Recognition of a Helical Face on a DUF1659 Protein

The binder covered one face of a helix, along with the neighbouring strand and loops, on a DUF1659 domain-containing protein from Bacillota. This surface was largely nonpolar, with lysines and other polar side chains around its rim.

Target sequence: MANSTLTDSSLRLEFGKGTEQGSEKQLITSKSFHNVKTTATSDQLYAIAQAVASLQKLPLLTIERKDSSKIVEA

Starting sequence of the 89-residue minibinder: MSASDLALLRIARREMRKILRKGIKALRRASSSPKKVIRLIREFKRRSDRLLARLAKRFSSSKAKEALADVILNIADEFLQAIFPAIGQ

From the binder's second helix, Pro34, Ile38, Ile41, Phe44 and Lys45 lay along the target helix between Gln44 and Leu55. From its third, Leu73, Phe79 and Leu80 met the target region from Val52 to Lys57, while Phe84 rested on the target strand at Lys31 and Phe33. All structures and outcomes here came from prediction, and no affinity was measured. Each round was compared with the parent sequence, the best design up to that point.

The first round combined Lys45Glu with Gln81Arg, and the modelled interaction stayed about as strong. Binder Lys45 had leaned on target Ser54; the glutamate hydrogen-bonded to that serine, touched Leu55 and formed a salt bridge with Lys57. Binder Asp49 and Asp77 also gained salt bridges, but Phe79 left target Leu55, and the new arginine found no lasting partner. The added polar contacts brought no net benefit, and neither swap was kept.

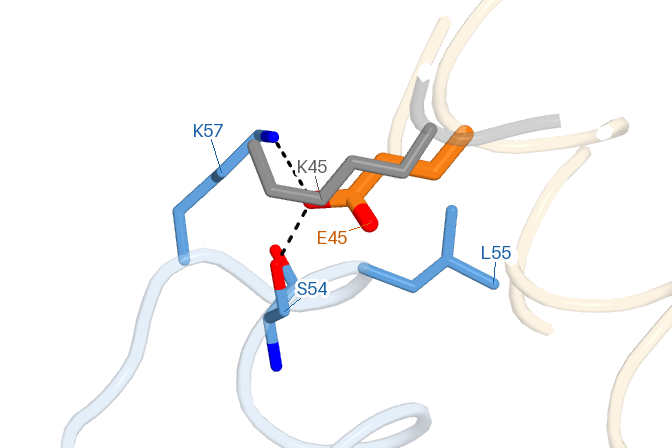
Lys45Glu is shown with the old side chain in gray, the new one in orange, and target Ser54, Leu55 and Lys57 in blue. These views use one predicted model apiece and draw its polar contacts as dashes; the text counts only contacts that most of the models share.

Leu80Phe weakened the modelled interaction. The leucine had nestled against target Val52, Leu55 and Gln56, where the helix ends. The variant could not be placed reliably, so its contacts were unknown, but a rigid aromatic ring may have been too bulky for that space.

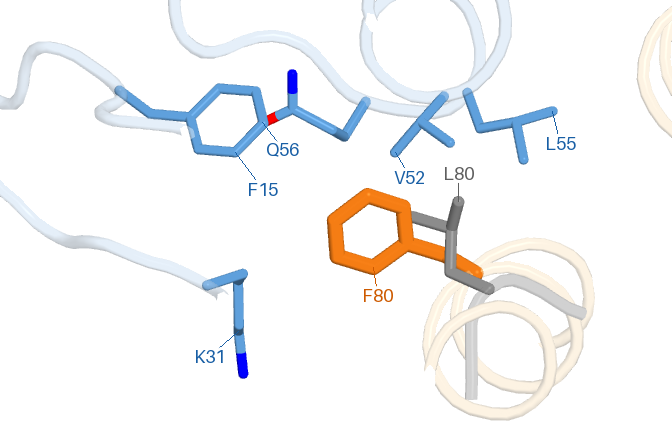
Leu80Phe is shown among target Phe15, Lys31, Val52, Leu55 and Gln56.

Pairing Ser32Ala with Lys45Glu left the modelled interaction essentially unchanged. Binder Ser32, in a loop, had only grazed target Lys37, and alanine made no consistent contact. Glu45 repeated its contacts from the first round, with the same gains and loss elsewhere. Salt bridges on an exposed rim may scarcely repay the cost of removing water from their charges.

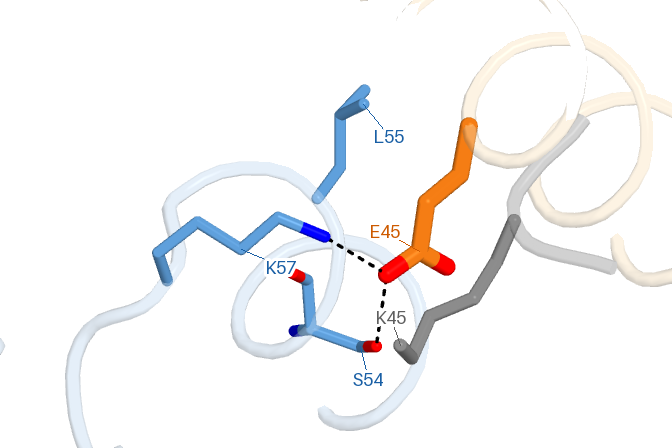
Lys45Glu appears beside target Ser54, Leu55 and Lys57.

With Ser32Asp and Lys45Val together, the modelled interaction became weaker. No dependable structure showed what replaced the binder lysine's contact with target Ser54. Valine is short and less comfortable in a helix than lysine or glutamate, but its effect could not be separated from that of the aspartate.

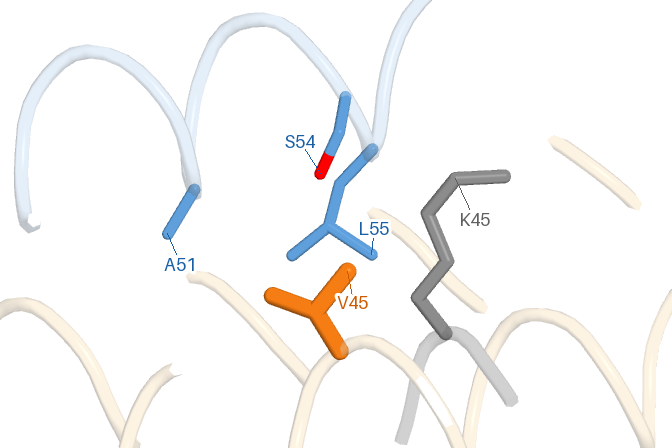
Lys45Val is drawn with target Ala51, Ser54 and Leu55.

Leu80Ile strengthened the modelled interaction. Isoleucine preserved the leucine's contacts with target Val52, Leu55 and Gln56 and also reached Lys31, while binder Lys45 gained a hydrogen bond to the backbone of target Ser54. Since the two side chains differ in branching but not in size, the site seemed to reward a change of shape over the extra bulk of phenylalanine. This variant became the parent sequence.

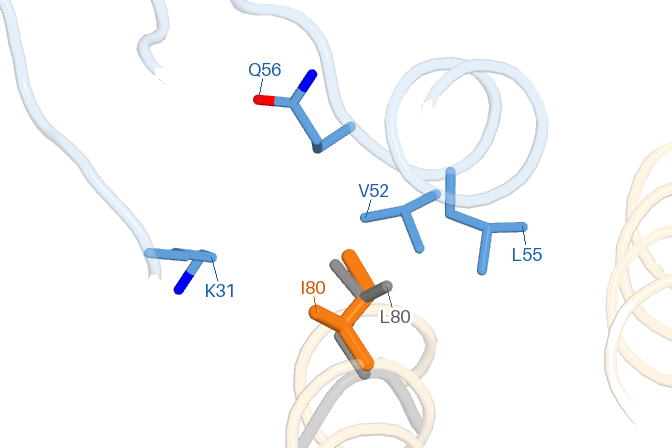
Leu80Ile is shown against target Lys31, Val52, Leu55 and Gln56.

Phe79Trp made the modelled interaction much weaker. The phenylalanine, on the binder's third helix, had lain against target Leu55. The larger indole may not have fitted between the helices, although the predicted arrangement was too uncertain to confirm this.

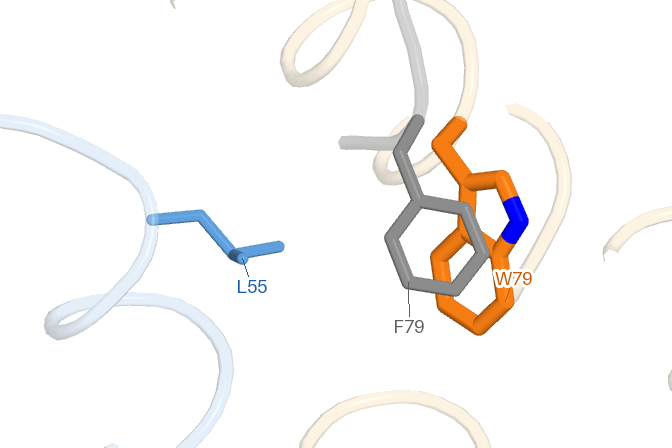
Phe79Trp appears next to target Leu55.

After Ile41Val, the modelled interaction was far weaker. On the binder's second helix, isoleucine had spanned target Ala51 and Leu55, whereas valine reached only Ala51. The hydrogen bond from binder Lys45 to the backbone of target Ser54 also disappeared. Removing a single carbon apparently left the side chain too short to support this end of the interface.

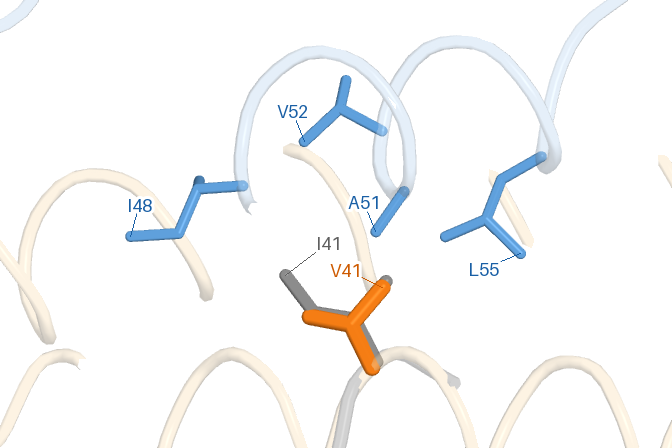
Ile41Val is drawn with target Ile48, Ala51, Val52 and Leu55.

The next round joined Ile41Pro to Gln81Met and greatly weakened the modelled interaction. Binder Gln81 had only brushed target Lys31, and the variant gave no trustworthy arrangement to inspect. Proline lacks the backbone hydrogen that a helix needs, making it the likelier cause, though neither swap was tested alone.

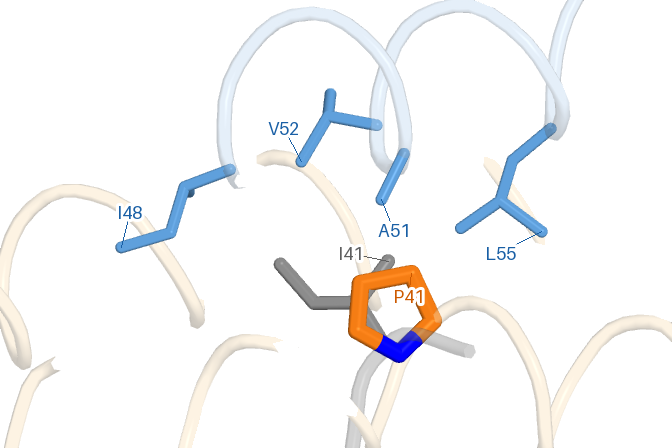
Ile41Pro is shown facing target Ile48, Ala51, Val52 and Leu55.

Ile41Phe also left the modelled interaction much weaker. Where the ring would settle could not be established, but it may have crowded target Ala51 and Leu55, against which isoleucine had fitted. Together with the valine result, this suggested a narrow tolerance for size and shape.

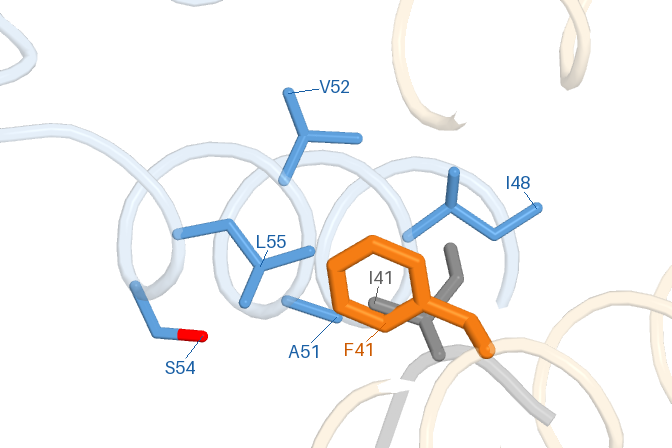
Ile41Phe appears among target Ile48, Ala51, Val52, Ser54 and Leu55.

When Ile41Asn was combined with Pro85Asn, the modelled interaction grew stronger. Where isoleucine had offered only nonpolar contact, binder Asn41 hydrogen-bonded to target Ser54 and the backbone of Ala51 while lying against Val52 and Leu55. Binder Pro85 had lacked a stable partner, and Asn85 lightly touched target His34, Asn35 and Lys37.

The binder also shifted: its Val37 met target Ile48, its Ile38 moved from target Gln44 and Ala47 to Ala51, its Asp77 reached target Lys31, and its Lys45 lost the hydrogen bond to target Ser54. The new polar bonds, the removal of a proline from the third helix, or both could have explained the gain. Both swaps entered the parent sequence.

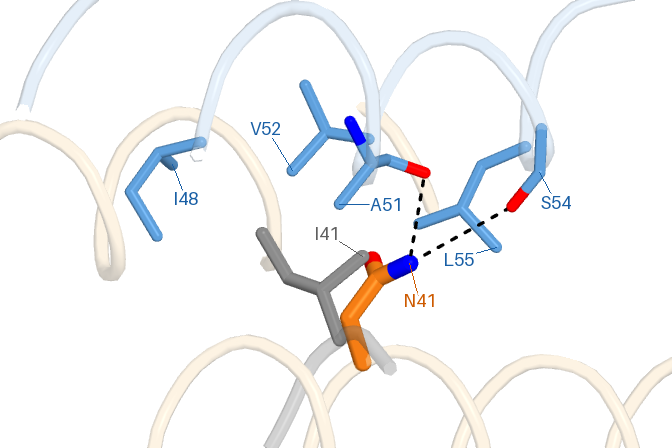
Ile41Asn is drawn with target Ile48, Ala51, Val52, Ser54 and Leu55.

Gly88Trp sharply weakened the modelled interaction. The glycine, in the binder's terminal loop, had merely skirted the target, whereas tryptophan pressed against target Phe33, Val36, Ala40 and Leu45. Other contacts rearranged: binder Asn41 traded packing on target Val52 for Ala51, and binder Asp77 lost its hold on target Lys31 and Gln56. Accommodating the ring probably disturbed the fit elsewhere.

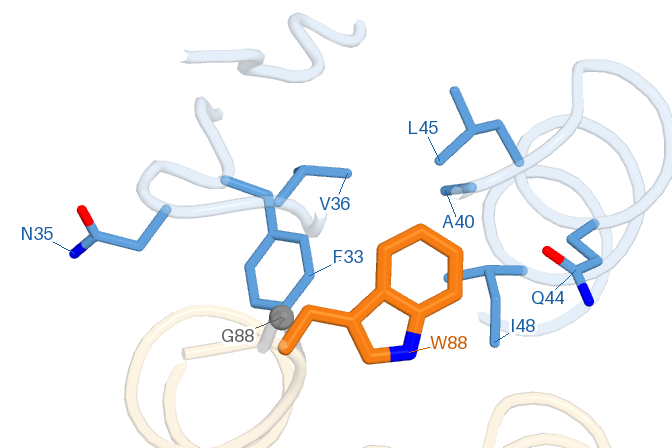
Gly88Trp is shown with the old binder laid onto the new pose, near target Phe33, Val36, Ala40 and Leu45.

Leu73Glu made the modelled interaction much stronger. Leucine had simply rested on target Lys57. Glutamate kept that contact, added packing on Gln56, formed a salt bridge with Lys31 and accepted a hydrogen bond from the Lys57 backbone. In addition, binder Asp70 paired with target Lys57, and binder Asn85 bonded to the backbone of target Asn35. A carboxylate appeared well matched to a rim offering both positive charge and a backbone donor, and the swap was carried forward.

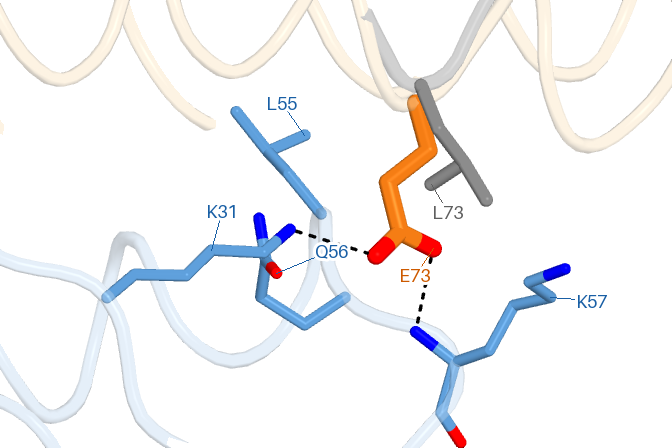
Leu73Glu appears with target Lys31, Leu55, Gln56 and Lys57.

With Phe44Arg and Glu73His, the modelled interaction became far weaker. Neither new side chain held on to the target, so the phenylalanine's contact with target Leu55 vanished along with the glutamate's network. Binder Asn41 also lost its hydrogen bonds, although Ile83 gained a contact with target Ile48. Either swap could have been costly, as one put charge at a nonpolar site and the other removed an acid beside lysines.

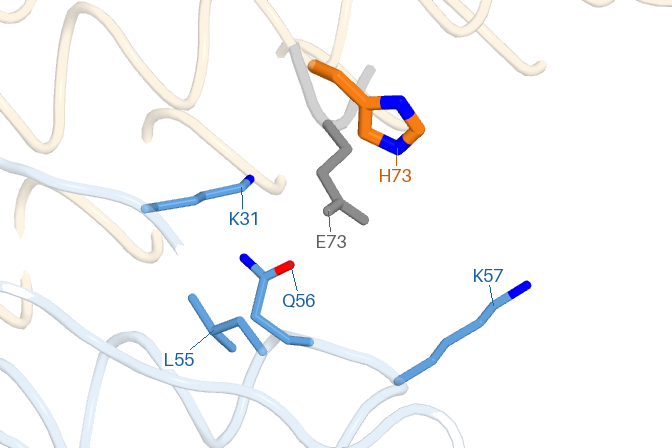
Glu73His is drawn near target Lys31, Leu55, Gln56 and Lys57.

Pro34Val made no appreciable difference to the modelled interaction. Near the start of the binder's second helix, valine retained the contact with target Gln44 and added Ile48, but binder Ile38 lost its own contact with that isoleucine. One nonpolar contact seemingly replaced another, and the parent sequence kept its proline.

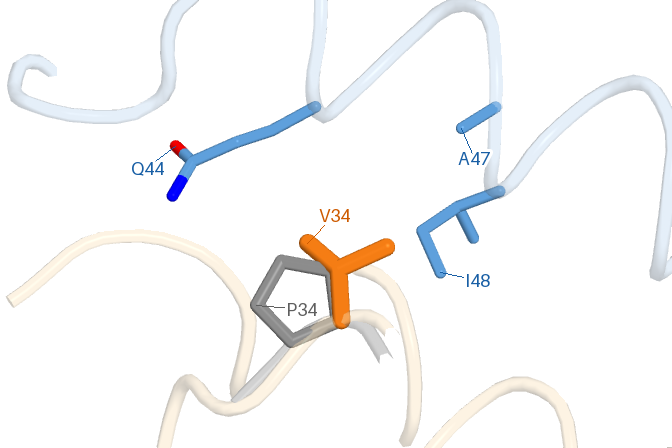
Pro34Val is shown beside target Gln44, Ala47 and Ile48.

Glu73Ser gave a weaker modelled interaction. Serine only just reached target Lys31 and reproduced neither the salt bridge nor the bond to the Lys57 backbone, and binder Asn85 lost its bond to target Asn35. This single swap supported the inference that glutamate's reach and charge mattered here.

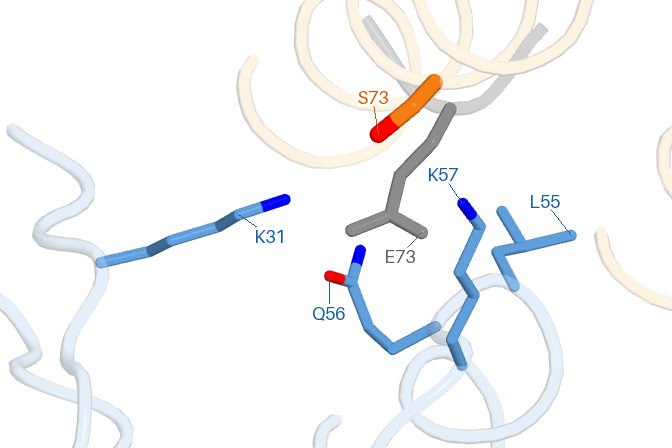
Glu73Ser appears among target Lys31, Leu55, Gln56 and Lys57.

After Ala69Met, the modelled interaction held about level. The binder alanine had made only glancing contact with target Lys57, and methionine made none that persisted, suggesting that the position lay too far out for added nonpolar bulk to help.

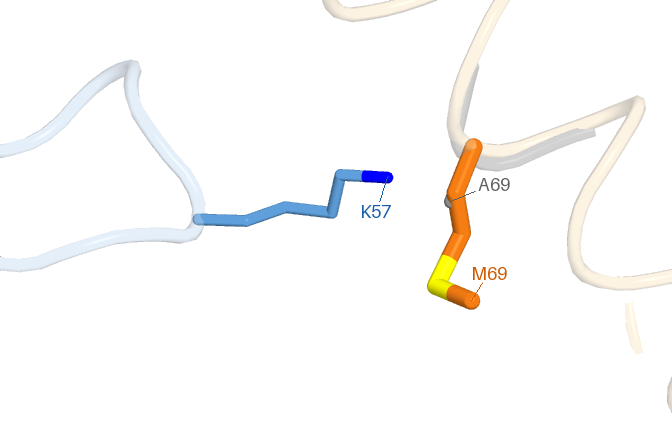
Ala69Met is drawn with target Lys57.

Ala69Glu left the modelled interaction much as it was. Despite its complementary charge, the glutamate stayed at the fringe of target Lys57 without forming a salt bridge, while binder Glu73 lost its packing on that lysine. The swap was not retained.

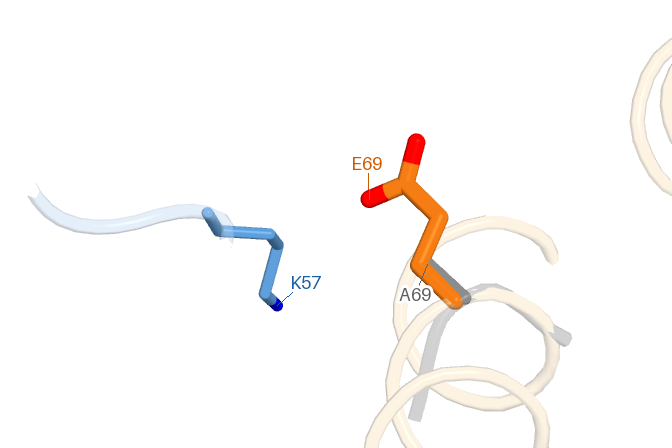
Ala69Glu is shown near target Lys57.

The best design overall carried Ile41Asn, Leu73Glu, Leu80Ile and Pro85Asn. Its modelled interaction was much stronger than that of the starting sequence, and its interface was predicted with confidence.

Final sequence: MSASDLALLRIARREMRKILRKGIKALRRASSSPKKVIRLNREFKRRSDRLLARLAKRFSSSKAKEALADVIENIADEFIQAIFNAIGQ

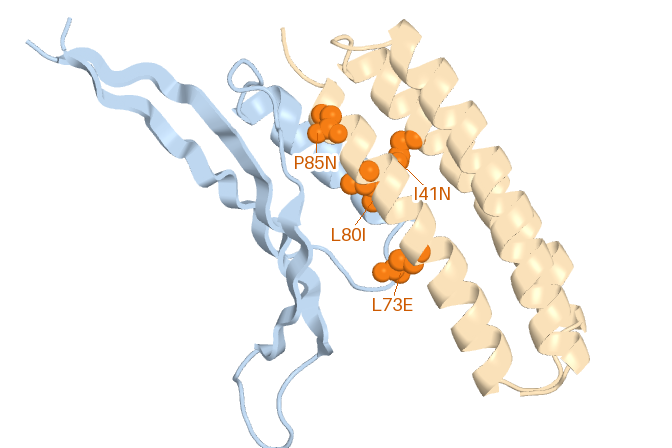
The whole final complex is shown with the target in pale blue, the binder in pale orange, and side chains that differ from the start as orange spheres.

On this target, the predictions favored a nonpolar centre bordered by well-placed polar groups. Binder Val37, Ile38, Phe44, Ile80 and Ile83 covered the target helix from Ile48 to Leu55, and binder Phe84 lay between that helix and target Leu11 and Phe33. Position 80 did best with isoleucine. At the rim, the clearest preference was for glutamate at binder position 73, joined by Asp70 and Asp77 in facing target Lys31 and Lys57. Asparagines at binder positions 41 and 85, both bonded to target backbone, were favored as a pair.

The predictions argued against larger aromatic side chains at binder positions 41, 79, 80 and 88, against valine and probably proline at 41, and against giving up the glutamate at 73. The swaps tried at binder positions 34, 45 and 69 offered no advantage, even where they added contacts.